Target, gluconokinase: MSGPSSLRPAAAAGVDPAGSDPVLARSRVVILAGVSGSGKSVVGAALAGTLGLPFADGDAFHPPRNVAKMSAGQPLTDTDRWPWLDAIGTLIDQWRATGQGGVVACSALRRVYRDRLSAGRPEVVFAFLDVPWAVLVHRVANRTGHFMPTSLLASQLAALEPPHVGEPTVRVLVGERTTVQEQVTAIVTGIAGTGGAVV

Starting binder, an 85-residue minibinder: NKKERRKFARKAMVQFLSVAKDKIKEKKKKYPDDKEKIKELEKLYKEMEKIIKKYDKTDDSKEADEILEEYFEVLRKLLRLAQRR

In silico complex, binder last:
């Protein structure tokens, strides 16, 4: 049961038909971005399950120095972030070397962080979870067992640079009642729209 | 636990106000000649201060949530204006 592989339409000149191809969606690397408390890991794991792709939590790639700073409630600097982002980039390159896509949860709040992850990696697309601050503040206030001080929320606000036009991003508006499944669907649909947009 | 959520939100508003103040300071330092934009940023900052006072005066939980939304709308306007466009 090999079907003929896709025949490119004759009108594909200048248009990349890969943007609608489910096989190419599975060769993408999707980075779930957004502030702490936006649900990146939950949505990322669900997305990875839907696409049959591996999932990695980007926070696991922080060097011990960063973990200590975050545990003490101290914000990370750009200098603190470069080794972390490079470690995530190495994972992405390993996936590409084996012909595999993947899903990573990584806040990637500033444009320069996103650029560092995506430069030279046309397979990368960001799925940005856009949670209104009022919703986020209520979510954090209701959590038990995990402490997140208002100072960490403030550092997220200070760092956040929403995706700019021309970035390889899918923005997902997350309301108070938006389900994980609705977010996964929006990401899959949005990826299809960006899958052939490389130039 | 409405009281504790409200206390947390209030703390967040105060800390976010401090972030807004720092963004205005950066704008003034980097673009001191952009006086109309700086004037508008300072107006939005003062509006945020007034909204915090309004939040403190209300006892109604639904009204408090509406005031919190108003605060974050003004904050969003301030941050958009402070960013390079």
């Amino acid at each position: 049961m090999s079907g003929p592989s896709s025949l490119r339409p004759a009108a594909a000149a200048g248009v990349d038909p890969a943007g609608s191809d489910p096989v190419l969606a599975r060769s993408r690397v999707v980075i779930l971005a957004g502030v702490s408390g936006s649900g990146k890991s939950v949505v990322g794991a669900a997305l990875a399950g839907t696409l049959g792709l591996p999932f990695a939590d980007g926070d696991a790639f922080h060097p011990p120095r960063n973990v200590a700073k975050m545990s003490a409630g101290q914000p990370l600097t750009d200098t603190d972030r470069w080794p972390w982002l490079d470690a995530i980039g190495t994972l992405i390159d390993q996936w590409r070397a084996t012909g595999q896509g993947g899903v990573v949860a990584c806040s990637a709040l500033r444009r320069v962080y996103r650029d560092r992850l995506s430069a030279g990696r046309p397979e990368v697309v960001f799925a940005f979870l856009d949670v209104p601050w009022a919703v986020l503040v209520h979510r954090v206030a209701n959590r038990t067992g995990h402490f997140m001080p208002t100072s960490l929320l403030a550092s997220q606000l200070a760092a956040l640079e929403p995706p700019h036009v021309g970035e390889p991003t899918v923005r997902v508006l997350v309301g108070e009642r938006t389900t994980v499944q609705e977010q996964v669907t929006a990401i899959v649909t949005g990826i299809a729209g960006t899958g052939g947009a490389v130039v | 636990n409405k009281k504790e959520r409200r206390k947390f939100a209030r703390k967040a508003m105060v800390q976010f106000l401090s972030v807004a103040k720092d963004k205005i300071k950066e704008k003034k330092k980097k673009y001191p000649d952009d006086k109309e934009k700086i004037k508008e940023l300072e107006k939005l900052y003062k509006e945020m201060e007034k909204i915090i006072k309004k939040y403190d005066k209300t006892d109604d939980s639904k009204e408090a949530d509406e005031i919190l939304e108003e605060y974050f709308e003004v904050l969003r306007k301030l941050l958009r204006l402070a960013q390079r466009r």

The site comprised two helical stretches of the target, Trp133 to Ala141 and Thr150 to Ala159, and nearby loops. Residues numbered above 100 below are the target's, and the rest are the binder's. Helix 1 of the binder presented Phe8 and Phe16 to this largely nonpolar surface, while helix 3 presented Leu68, Phe72, Leu75 and Leu79. All structures and binding outcomes here were predictions, with no experiment behind them. Each mutant was made from, and compared with, the baseline, the best design up to that point.

Lysine in place of Arg76, on helix 3, was scored as detrimental to predicted binding. The arginine had no steady target contact, yet the mutant could not be placed reliably on the target. The contacts did not explain this, and arginine stayed.

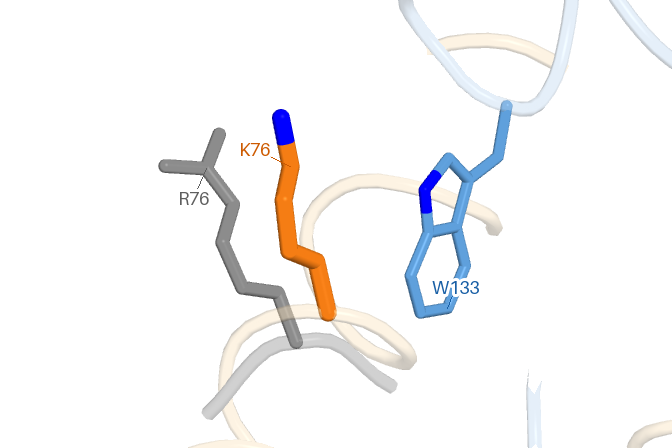
Lysine in place of Arg76 near Trp133, with the old side chain gray, the new one orange and the target's residues blue. These views use one predicted model apiece and draw its polar contacts as dashes; the text counts only contacts that most of the models share.

Valine in place of Phe72 seemed to diminish predicted affinity. The helix 3 ring had rested against Trp133, Ala134 and Val137, and the mutant had no dependable binding mode. Valine was probably too short to cover that hydrophobic patch.

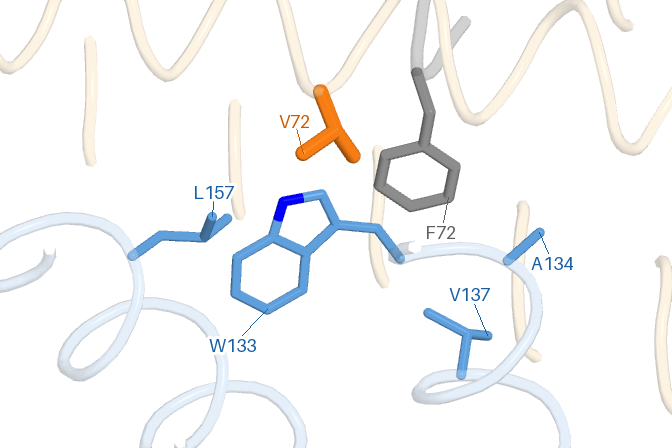
Valine in place of Phe72, with Trp133, Ala134, Val137 and Leu157.

According to the prediction, glutamine in place of Arg80 made the binder better at holding the target. Neither side chain touched the target consistently from this spot late in helix 3, and Gln15 stopped packing against Ser151, so the contacts offered no reason for the gain. This mutant became the baseline.

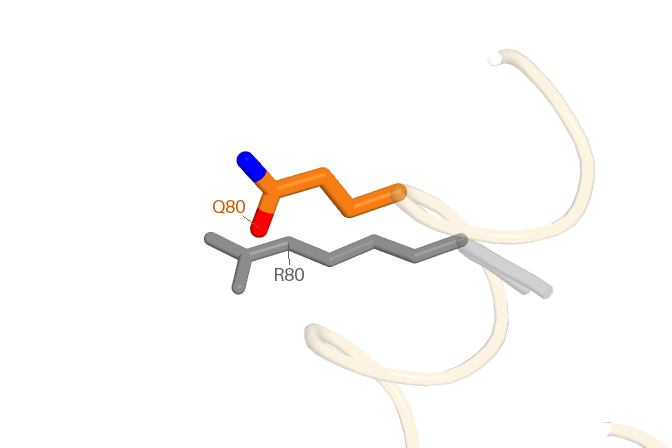
Glutamine in place of Arg80, with no target residue close enough to draw.

With lysine in place of Arg76, now alongside Gln80, the binder was expected to bind more loosely. Neither residue made a lasting contact, although the mutant gained packing between Ala12 and Val137 and between Gln15 and Ser151. Keeping the positive charge was evidently not enough, and the substitution was dropped.

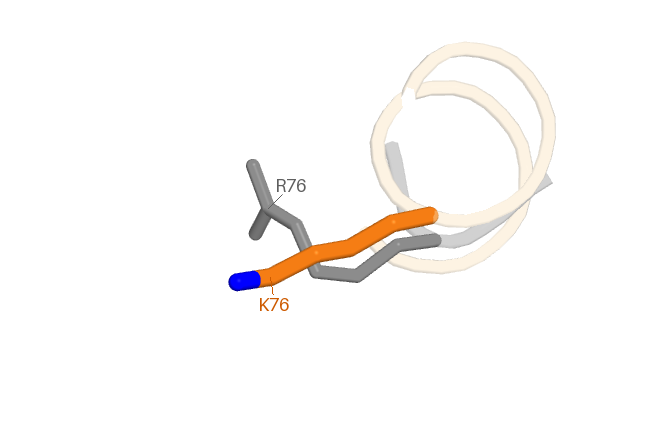
Lysine in place of Arg76 in the Gln80 background, with no target residue close enough to draw.

Serine in place of Gln83 was inconsequential for predicted binding. Near the end of helix 3, the glutamine had only grazed Pro162 and His164, so little was given up when serine lost touch with them. The baseline stood.

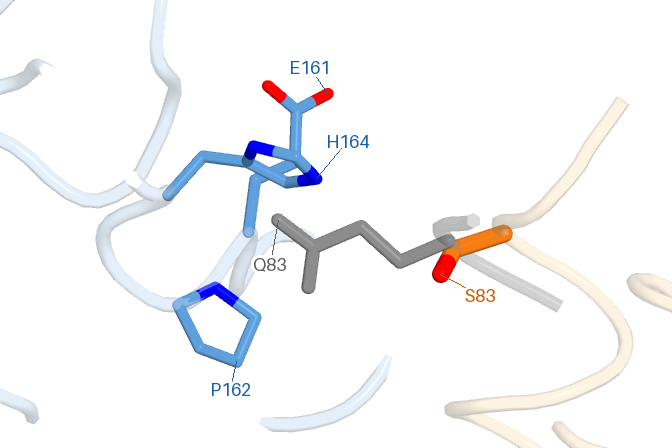
Serine in place of Gln83, with Glu161, Pro162 and His164.

Leucine in place of Gln15 appeared to diminish modelled affinity sharply. From helix 1, the glutamine had packed against Thr150 and hydrogen-bonded to both Thr150 and the Ser151 backbone. Leucine's side chain cannot form such bonds, which may be why no convincing complex emerged.

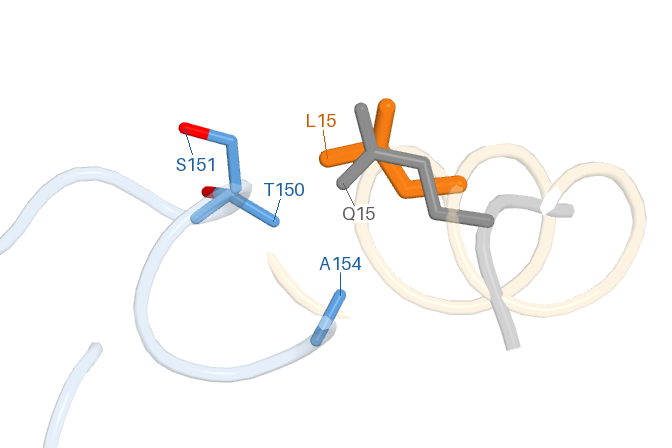
Leucine in place of Gln15, with Thr150, Ser151 and Ala154.

Valine in place of Ala12, on helix 1, was predicted to improve the binder's hold. Alanine had touched Thr150, whereas valine met Phe147 and the binder shifted on the target. Phe8 left Thr150 and Leu153, Lys11 left Thr150, and Phe16 moved onto Thr150. Arg5 gained packing against His138 and a salt bridge to Glu176. The extra nonpolar bulk may have favored this new seating, which became the baseline.

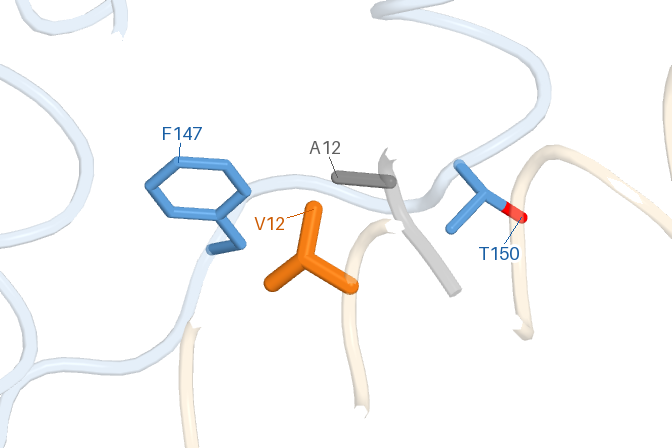
Valine in place of Ala12, with Phe147 and Thr150.

Once methionine was put in place of Asp65, computed binding was far looser. The aspartate, on helix 3, had lain against Ala134, and the mutant found no reliable position. That modest contact hardly explained the loss, though a short acidic side chain may have suited the start of the target's helix better than a long nonpolar one.

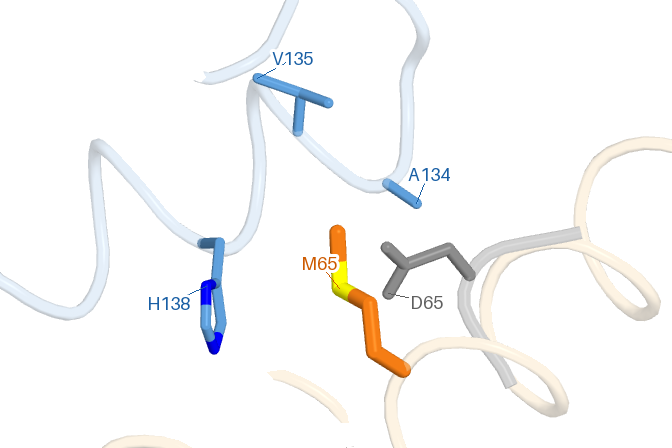
Methionine in place of Asp65, with Ala134, Val135 and His138.

Valine in place of Leu79 was judged highly detrimental to predicted binding. Leucine had reached from helix 3 to Ala154, Leu157 and Ala158, but valine held none of them. The binder shifted, returning Phe8 to Thr150 and Leu153 and bringing Val12 to Val137, while losing the Arg5 salt bridge, Phe16's contact with Thr150 and Asp65's with Ala134. Being hydrophobic was apparently insufficient without leucine's reach.

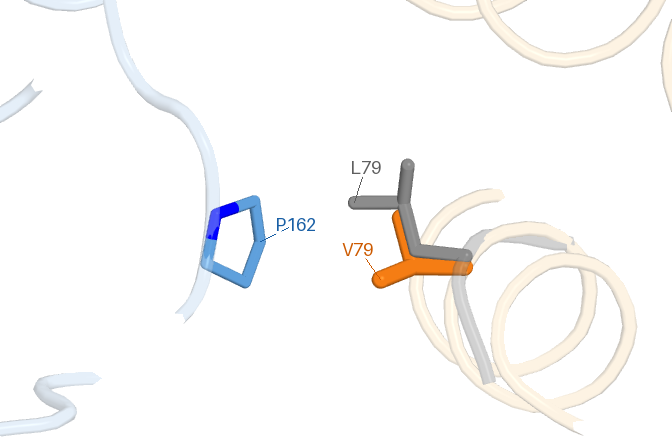
Valine in place of Leu79 near Pro162, with the old binder laid onto the new pose.

Valine in place of Phe8 seemed to leave predicted affinity intact. The helix 1 ring had covered Val137, Val140, Ala141 and Phe147, while valine reached only Ala141. The ring apparently contributed less than its footprint suggested, but with no gain the baseline was unchanged.

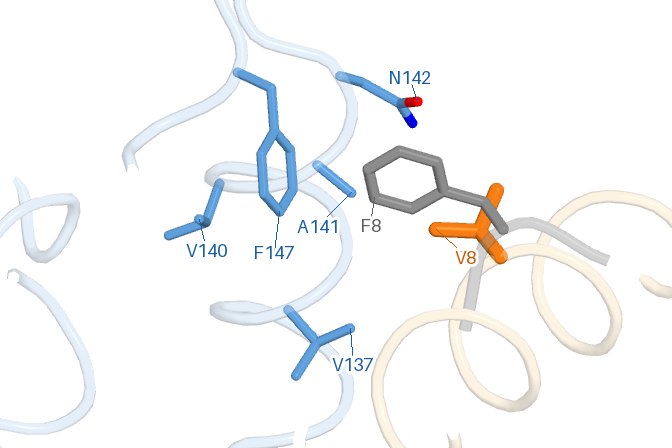
Valine in place of Phe8, with Val137, Val140, Ala141, Asn142 and Phe147.

According to the prediction, glycine in place of Phe8 made the binder no better or worse at holding the target. Glycine merely brushed Ala141, but Val12 picked up Val137 and Ala141, and Glu73 formed a hydrogen bond to Trp133. These may have made up for the missing ring. Phe8 was retained.

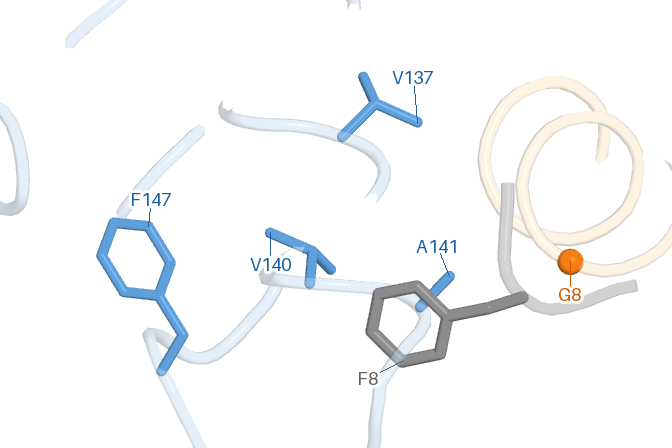
Glycine in place of Phe8, with Val137, Val140, Ala141 and Phe147.

With serine in place of Phe16, the binder was expected to bind much more loosely. The ring had spanned Thr150, Leu153 and Ala154, whereas serine only skimmed Ala154. The binder moved, bringing Phe8 and Lys11 back to Thr150, breaking the Arg5 salt bridge and pulling Arg76 and Leu79 off Leu157. This helix 1 ring probably helped seat both helices, which a small polar side chain could not do.

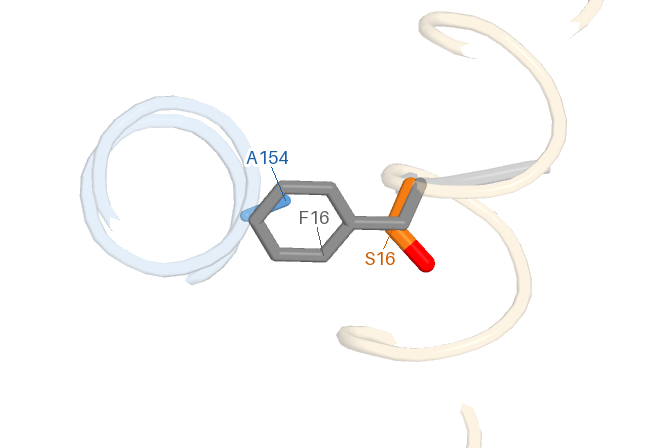
Serine in place of Phe16 near Ala154, with the old binder laid onto the new pose.

Lysine in place of Leu79 was strongly detrimental to modelled binding. The leucine's fit against Ala154, Leu157 and Ala158 gave way to no trustworthy complex at all. Lysine had the length that valine lacked, but its charge was presumably unwelcome on this nonpolar patch.

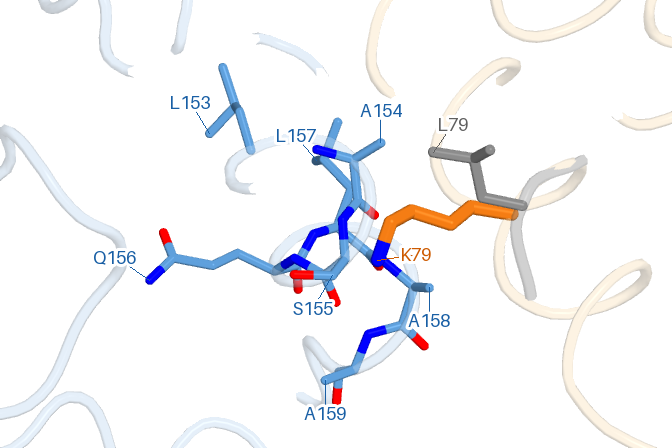
Lysine in place of Leu79, laid onto the earlier design's pose, with Leu153 through Ala159.

Lysine in place of Gln83 appeared to leave computed affinity about where it was. The glutamine had lightly touched Ala158. Lysine sat near the similarly charged Arg110, and Gln80 lost a hydrogen bond it had by then formed to the Ala158 backbone. Neither drawback told on the outcome, consistent with a tolerant position at the rim, and Gln83 stayed.

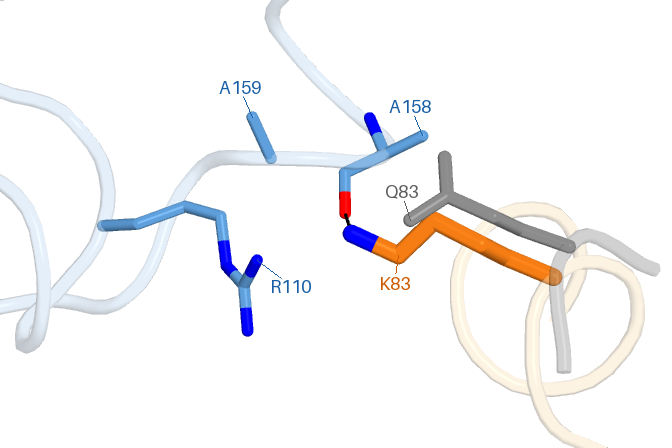
Lysine in place of Gln83, with Arg110, Ala158 and Ala159.

Isoleucine in place of Leu68, on helix 3, was predicted to make the binder better at holding the target. Leucine had contacted Ala134 and Val137. Isoleucine kept Ala134 and exchanged Val137 for Trp133, while Phe8 gained His146. The two side chains are the same size, so the different branching may have fitted better beside the tryptophan. This became the baseline.

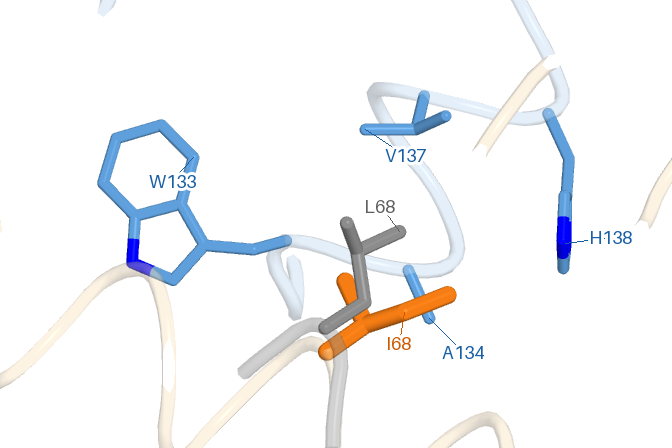
Isoleucine in place of Leu68, with Trp133, Ala134, Val137 and His138.

With methionine in place of Asp65, this time alongside Ile68, predicted binding was again far looser. Aspartate had still been resting on Ala134, and the mutant again lacked a credible placement. The repeat suggested that the penalty did not depend on having leucine at position 68.

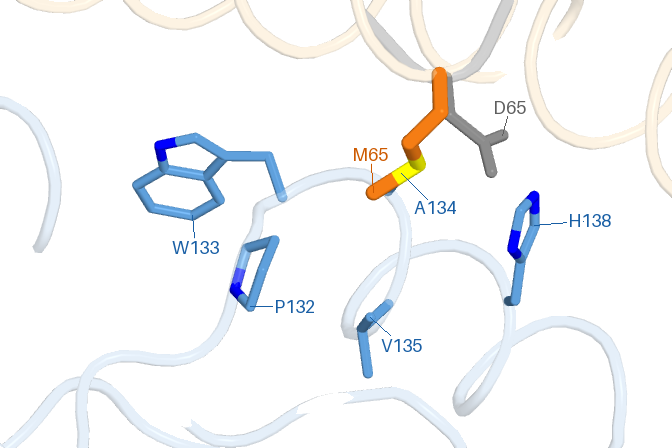
Methionine in place of Asp65, laid onto the earlier design's pose, with Pro132 through Val135 and His138.

Threonine in place of Val19, on helix 1, was scored as beneficial to predicted binding. Both residues made only glancing contact with Thr150 and Ala154, while Phe8 traded Val140 for Met148. A hydroxyl on a similarly shaped side chain may have suited the edge of the interface, but the contacts gave no clear cause. The substitution was kept.

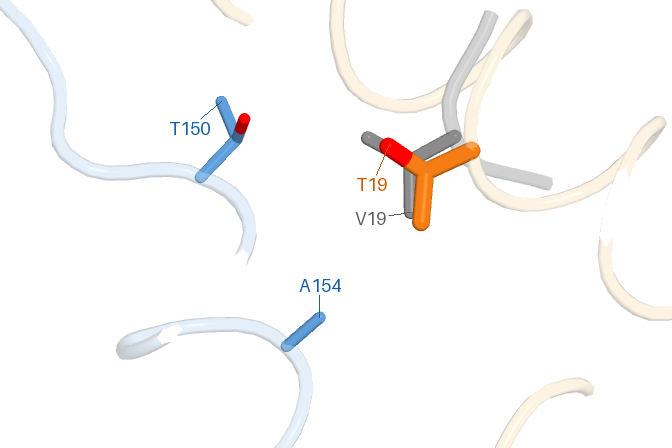
Threonine in place of Val19, with Thr150 and Ala154.

The best design carried Val12, Thr19, Ile68 and Gln80. Its interface was modelled with confidence, and its predicted binding was far better than that of the starting binder.

Final sequence: NKKERRKFARKVMVQFLSTAKDKIKEKKKKYPDDKEKIKELEKLYKEMEKIIKKYDKTDDSKEADEIIEEYFEVLRKLLQLAQRR

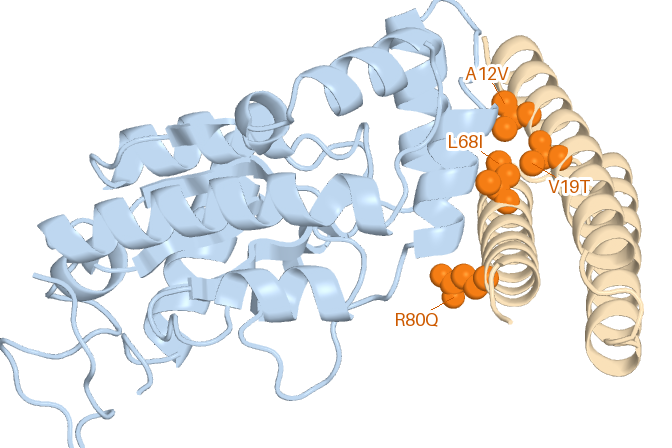
The final complex, with the target pale blue, the binder pale orange and the side chains that differ from the start as orange spheres.

For this target, the predictions favored large hydrophobic side chains at the center: Phe16 on Thr150, Leu153 and Ala154, Phe72 on Trp133, Val137 and Leu157, and Leu79 on Ala154, Leu157 and Ala158. Branched nonpolar residues suited the flanks, with Val12 ending up against Met148 and Ile68 against Trp133 and Ala134. Phe8 made broad contact but could be replaced by small residues, and position 83 tolerated serine or lysine.

Around that core, the predictions favored polar residues, including Asp65 and Thr19. In the final model, Arg76 hydrogen-bonded to the Leu160 backbone and Gln80 to the backbone of Leu157, Ala158 and Leu160. Arg5 paired with Glu176 and Glu69 bonded to the backbone of Trp133 and Ala134, though neither was varied. Gln15 mattered in the early pose but made no steady contact in the final one. The predictions argued against shrinking positions 16, 72 or 79, and against lysine at 76 or 79, leucine at 15 and methionine at 65.